# Fitting a minibinder to a Janibacter GRAM domain protein

How does a small helical protein hold on to a surface that is both greasy and polar? This site on a GRAM domain-containing protein from Janibacter mixes phenylalanines and leucines, which favor burial, with arginines and asparagines, which need polar partners or water.

Target: MKSPKHLLLPGEVVQDTWFANHTQHAQRAVGGRLFLTSHRLLFEPNSIDAALAGQPWAAPLGSIDRAVVTGIDLSQFFGGGLRRRLVVSFKDGSNALFVVNGAARKAAAITAAAGR

Starting binder: DELELARLLFLLAMGFPDDDEDSDPELEARVLEKARELFRGEDDERFLRLARIAFREYEDEDENEEFLSIAARLFNEVTGRDLDADRFLREIQ

Computed backbone of the complex, before any changes:
Amino acid sequence: MKSPKHLLLPGEVVQDTWFANHTQHAQRAVGGRLFLTSHRLLFEPNSIDAALAGQPWAAPLGSIDRAVVTGIDLSQFFGGGLRRRLVVSFKDGSNALFVVNGAARKAAAITAAAGR
Amino acid sequence: DELELARLLFLLAMGFPDDDEDSDPELEARVLEKARELFRGEDDERFLRLARIAFREYEDEDENEEFLSIAARLFNEVTGRDLDADRFLREIQ
């Protein structure tokens, strides 16, 4: 299992890792890895997208309301809208969108982790 | 330019549904059509070089085969060849 390159928090353990595209703009999906840890949901761009200004991203599990799968959005062709996306909804009303394989199973895993 | 094309290869590879999602032949056809458009004029050797760049990011054994299978499908579509994932891996090494 791939470990993140950024420092983990004290006591933080990586529980799963997935290839993912993170929608960072309507026409920009950034490729990389999504990590589910004991503390956070963490995204690291691959070296290609990092060199092209793709951004790392993280959110504490406690900030997450739920995760679900959303439908296709062809207006965001290069933003990941060609597939159903994992939508992580936050308690403050904001969202993060990811293309991942097995999105329904992963949404369930994130929702369960957020409820702990 | 080469880095941008490698990024687009990864983006298109993630556009294919896996076994956990319903197949959508029209959507897959759109992805393949876009691949032909974006990589028009690229020869086999340049596509293989782009795949090598992207492959270094996915050396993790759990996800490497999935990327290689989809990259081989894109390669075959663009070039008209018929490689499976194992043969494609040998070509990019």

The 93-residue binder lays its first helix across target F19, R28 and F78. Its second helix meets target F77 and L82, while a later loop reaches target F19, N46 and S47. All structures and outcomes here are computed, with nothing measured at the bench. Each mutant carries two swaps in the binder and is compared with the parent, the best design so far.

1. The mutant with D to F at position 20 and Y to M at position 58 is predicted to underperform the parent. Loop residue Y58 rests on target F19 and hydrogen bonds to target N46, while D20 has no lasting partner. The mutant cannot be placed reliably on the target, so the cause is unclear. The starting design remains the parent.

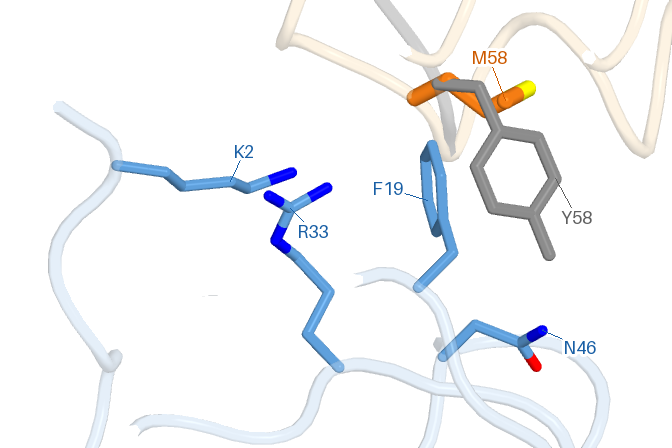
Y to M at position 58 near target F19 and N46, with the old side chain gray, the new one orange and target residues blue. Each close-up shows one of several predicted models, with close polar atoms joined by dashes; some don't hold up in repeat predictions, and the text doesn't count them.

2. Following K to L at position 34 and E to Y at position 57, the binder is expected to bind more weakly. K34, on helix 2, leans on target F77. Loop residue E57 hydrogen bonds to the side chain and backbone of target S47, which a bulky tyrosine may struggle to copy. With no dependable model of the complex, that remains a guess.

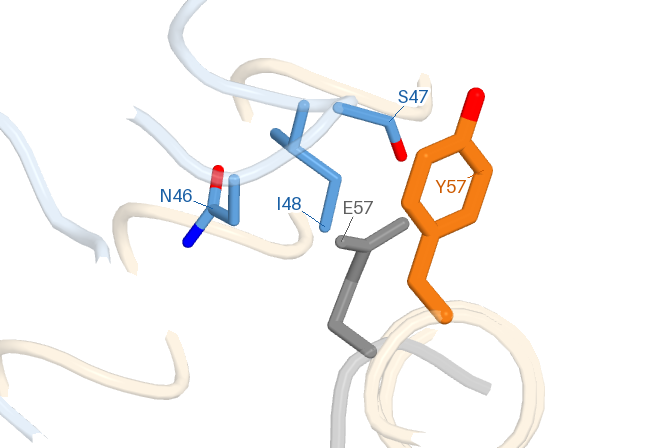
E to Y at position 57, overlaid on the parent's pose, beside target N46, S47 and I48.

3. With E to R at position 4 and K to H at position 34, the predicted verdict is impairment. E4, on helix 1, only grazes target L52. Histidine lacks the long, flexible chain that lysine lays against target F77, but the mutant's position is uncertain and the charge reversal could also matter.

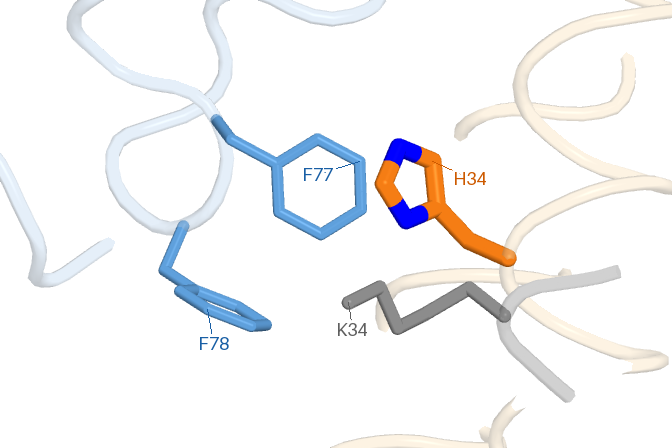
K to H at position 34 beside target F77 and F78.

4. Next come R to K at position 7 and E to K at position 63. Computed verdict: a large loss. R7, on helix 1, lies against target R28, I48, D49 and L52, despite sharing R28's charge. E63 touches target F19 from a loop. No convincing pose emerges, though lysine's narrower tip or the new positive charge at 63 might be responsible.

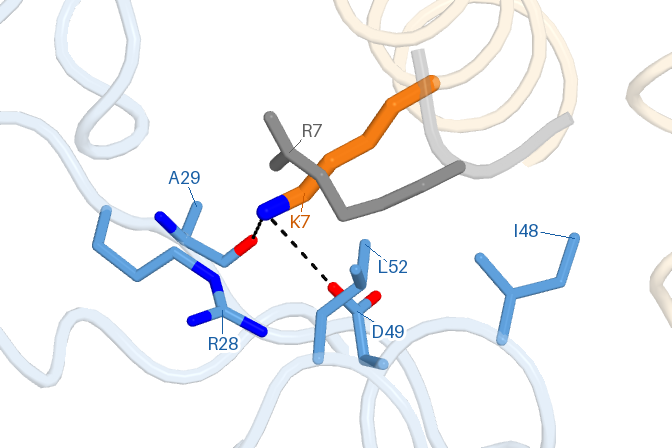
R to K at position 7 among target R28, I48, D49 and L52.

5. With D to S at position 20 and F to E at position 67, predicted affinity probably rises above the parent's. F67, on helix 4, has no steady partner, whereas E67 hydrogen bonds to target N101, a natural match of carboxylate and amide. S20 stays unengaged. Elsewhere, binder M14, D22 and K34 pick up target V100, R84 and F78, respectively. The new bond is a plausible explanation, but neither swap is tested alone. This mutant becomes the parent.

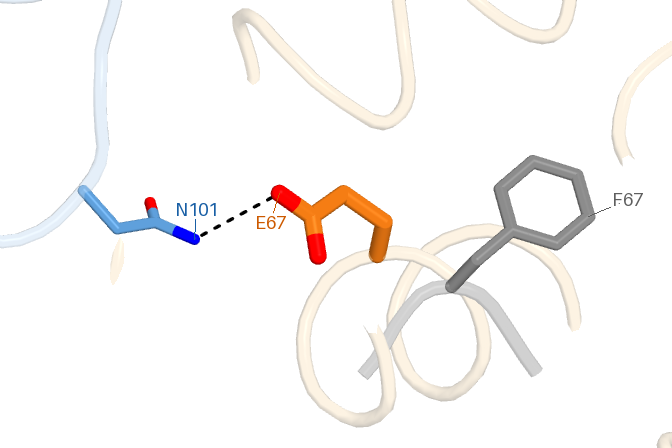
F to E at position 67 beside target N101.

6. Modelled binding after R to Y at position 30 and E to D at position 66 is far worse than the parent's. R30, on helix 2, merely brushes target L74, and E66, on helix 4, now does the same to target N101. Such light contacts do not explain the drop, and the mutant has no trustworthy pose to inspect.

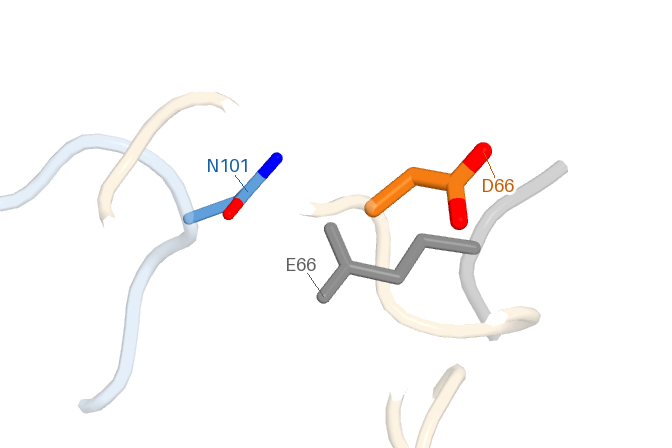
E to D at position 66 near target N101.

7. The mutant with R to F at position 56 and E to K at position 61 underperforms the parent in the prediction. R56 hydrogen bonds to target S47, which phenylalanine's ring cannot do, and F56 finds no replacement partner. Loop position 61 stays unengaged. Binder V31 gains target L82, but binder M14 loses target V99 and V100, so the cost may extend beyond one bond.

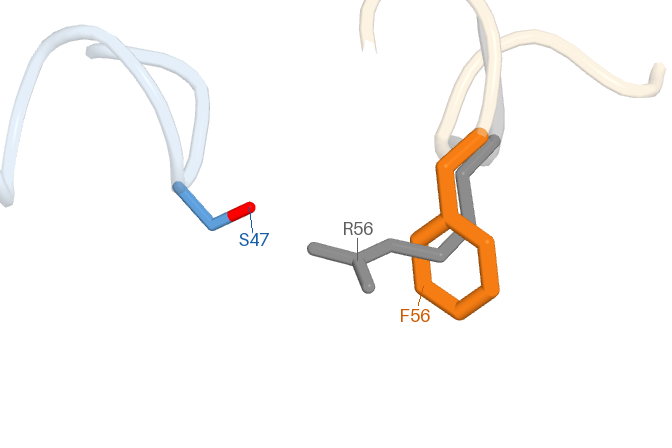
R to F at position 56 near target S47.

8. Following Y to L at position 58 and N to M at position 64, the binder is predicted to bind far more strongly. Both loop positions contact target F19 before and after, and Y58 already lacks its bond to target N46 in this parent. Two nonpolar side chains probably suit the aromatic ring better, though their shares cannot be separated. Binder P17 and V31 also gain target L82, and binder E59 reaches target K2. This mutant is the new parent.

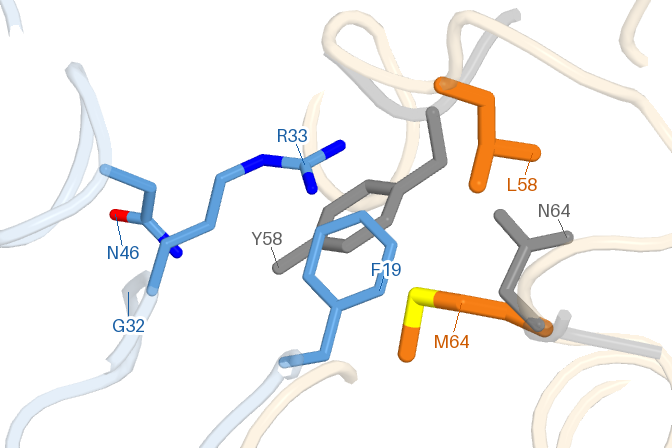
Y to L at position 58 and N to M at position 64 around target F19.

9. If L to Q at position 11 and M to F at position 14 are introduced, the expected result is severe impairment. On helix 1, Q11 gains a hydrogen bond to target A29's backbone but gives up leucine's contact with target F78. F14 keeps most of methionine's partners but loses target V100, and binder L58 leaves target F19. One polar bond apparently cannot repay the lost nonpolar packing.

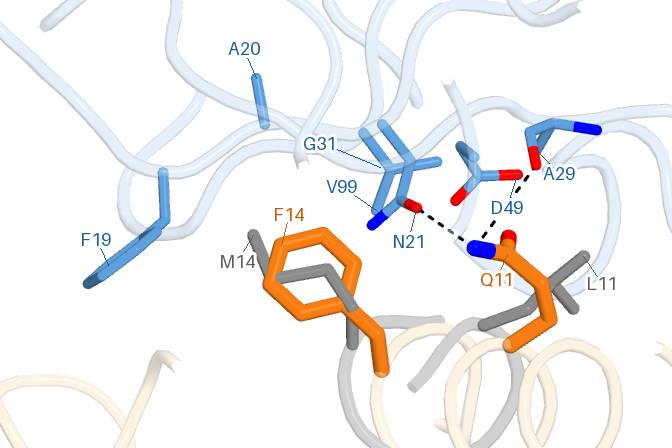
L to Q at position 11 and M to F at position 14 near target F19, N21, A29 and V99.

10. Pair M to F at position 14 with F to V at position 16, and the computed verdict is a heavy loss. F14 retains all of methionine's partners this time, and loop position 16 only skims the target either way. However, binder P17, L27 and K34 lose target L82, L74 and F78, respectively. A rigid ring may seat the helix differently from flexible methionine, although F14 never appears alone.

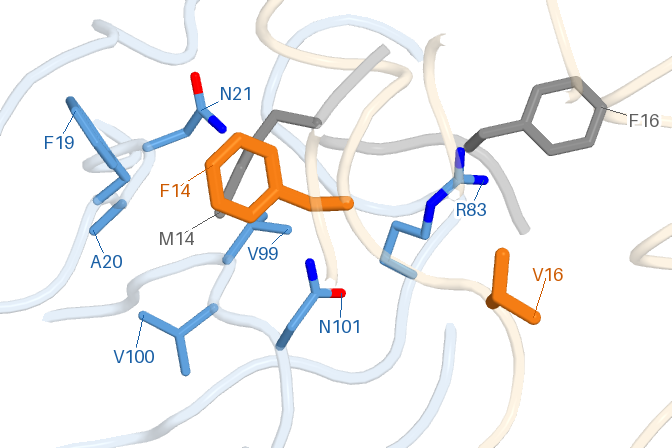
M to F at position 14 and F to V at position 16 near target F19, R83, V99 and N101.

11. With K to R at position 34 and E to F at position 63, predicted affinity probably sinks far below the parent's. K34 spans target F77 and F78, while E63 touches target F19 and forms a salt bridge with target R33. Phenylalanine cannot make that bridge, and arginine may fit the two rings less well. The complex is too uncertain to tell which matters.

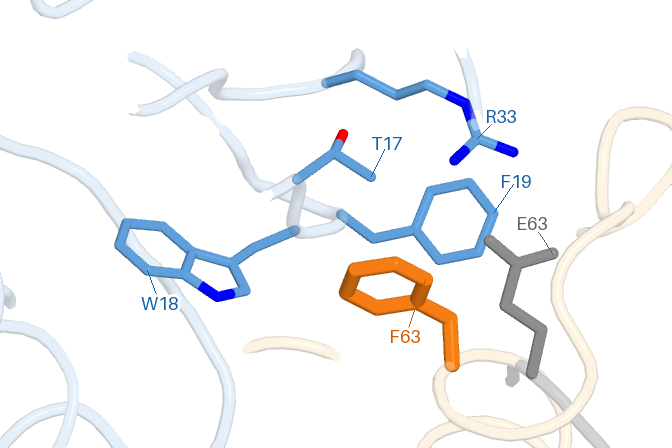
E to F at position 63 near target F19 and R33.

12. Predicted binding after L to E at position 5 and L to V at position 27 is much worse than the parent's. Position 5, on helix 1, has no steady partner in either form. On helix 2, the shorter V27 trades target L74 for I72 and L82. Binder M14 loses target F19 and N21, suggesting a shift that a new salt bridge from binder D22 to target R83 does not offset.

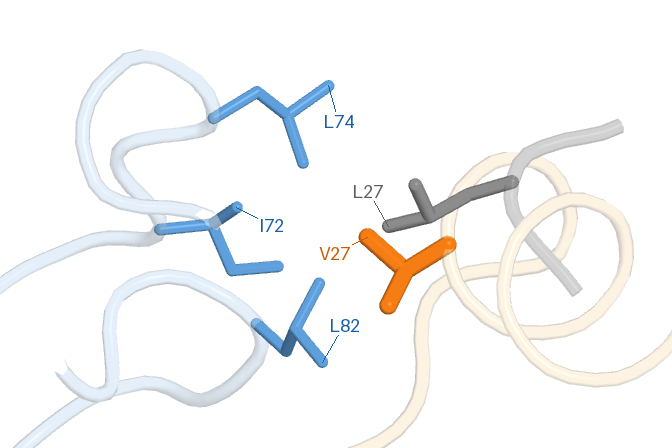
L to V at position 27 among target I72, L74 and L82.

13. The mutant with V to L at position 31 and I to A at position 53 is modelled to fall well short of the parent. V31, on helix 2, touches target F77 and L82, but the larger leucine keeps only L82. On helix 3, alanine hardly reaches target I48, which isoleucine covers. Either mismatch in size could loosen the nonpolar fit.

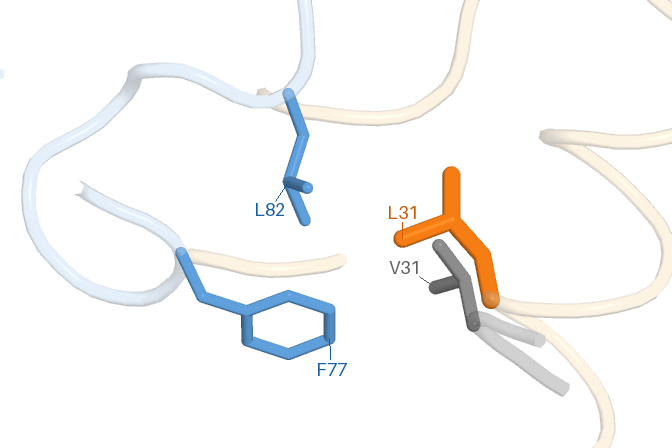
V to L at position 31 beside target F77 and L82.

14. Following E to V at position 66 and E to Q at position 67, the binder is expected to bind much more weakly. Position 66 stays marginal, while Q67 loses the hydrogen bond to target N101. Binder P17 and V31 also slip off target L82. Glutamine has glutamate's reach, so charge may matter here, though valine's poorer fit to a helix could contribute.

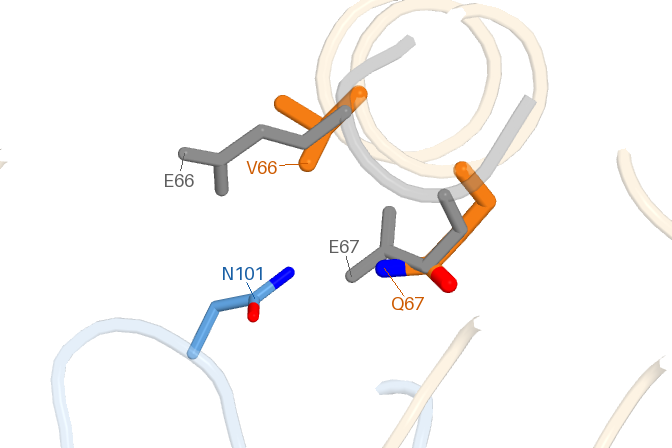
E to V at position 66 and E to Q at position 67 near target N101.

15. With R to K at position 7 and A to I at position 54, the prediction is strong impairment. R7 lies along target R28, D49 and L52, and A54, on helix 3, just grazes target I48. No reliable pose results. Both K7 mutants fare badly, hinting that arginine's broad, flat tip matters, though isoleucine could also crowd its neighbors.

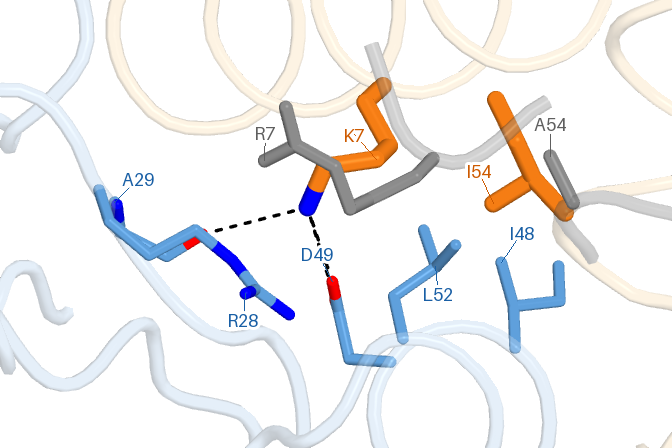
R to K at position 7 and A to I at position 54 near target R28, I48, D49 and L52.

16. Now take P to A at position 17 and E to P at position 59. Computed verdict: a large loss. A17 exchanges proline's packing on target L82 for a backbone hydrogen bond with target R83. P59 abandons the salt bridge to target K2, and binder K34 and L38 lose target F78. Moving prolines may reshape both loops.

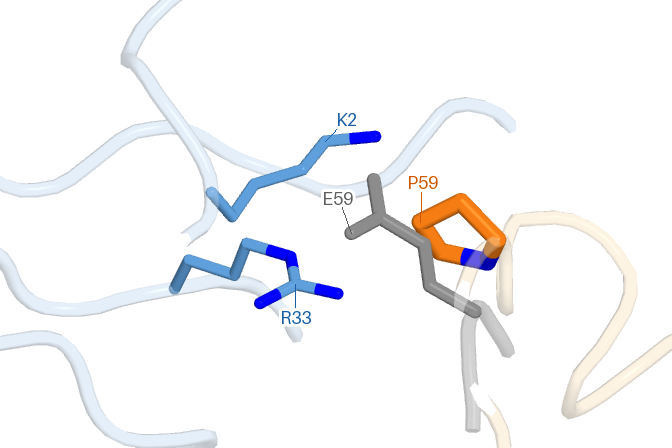
E to P at position 59 near target K2 and R33.

17. With F to Y at position 10 and D to E at position 22, modelled affinity probably drops far below the parent's. On helix 1, Y10 keeps target G31, adds F19 and N21, and hydrogen bonds to G32's backbone. In the loop, the longer E22 loses aspartate's salt bridge to target R84. Binder P17, L27 and L38 also lose their nonpolar partners, and these losses appear to outweigh the local gains.

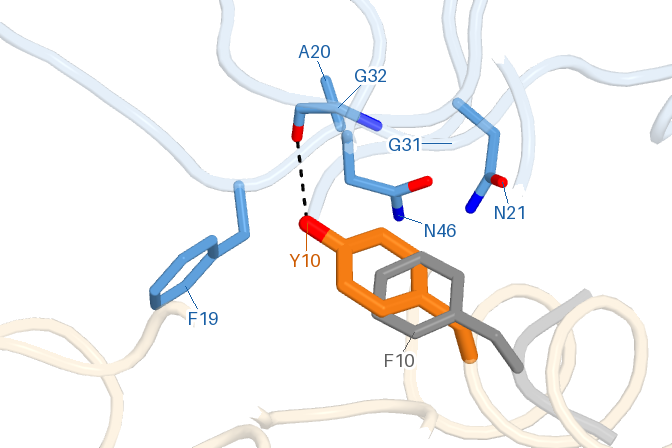
F to Y at position 10 near target F19, N21, G31 and G32.

The best design is mutant 8, which carries S20, L58, M64 and E67. Its modelled interface is confident, and it is predicted to bind far better than the start.

Final binder: DELELARLLFLLAMGFPDDSEDSDPELEARVLEKARELFRGEDDERFLRLARIAFRELEDEDEMEEELSIAARLFNEVTGRDLDADRFLREIQ

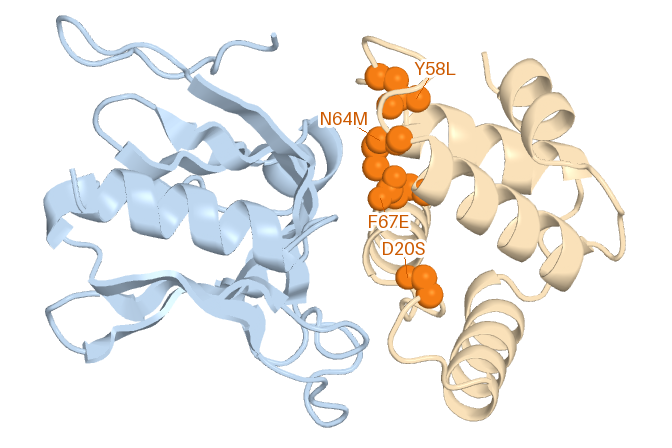
The final complex, with the target pale blue, the binder pale orange and side chains that differ from the start as orange spheres.

What does this target want? Since the swaps come in pairs, single-position preferences are inferences. The predictions favor nonpolar cover for target F19 from binder M14, L58 and M64, with flexible methionine at 14. They favor closely sized aliphatic contacts on target L74, F77, F78 and L82, supplied by binder L8, L11, P17, L27, V31, L38 and the stem of K34. Binder F10 sits over target G31, and binder I53 covers target I48.

Around that packing, the predictions favor binder R7 beside target D49, binder R56 and E57 bonding to target S47, and binder E67 bonding to target N101. Acidic binder residues answer the target's positive charges: E21 and D22 for R84, E59 for K2 and E63 for R33. The changes to avoid are those that remove these pairings, trade nonpolar packing for a lone hydrogen bond, or assume that a similar side chain will fit just as well.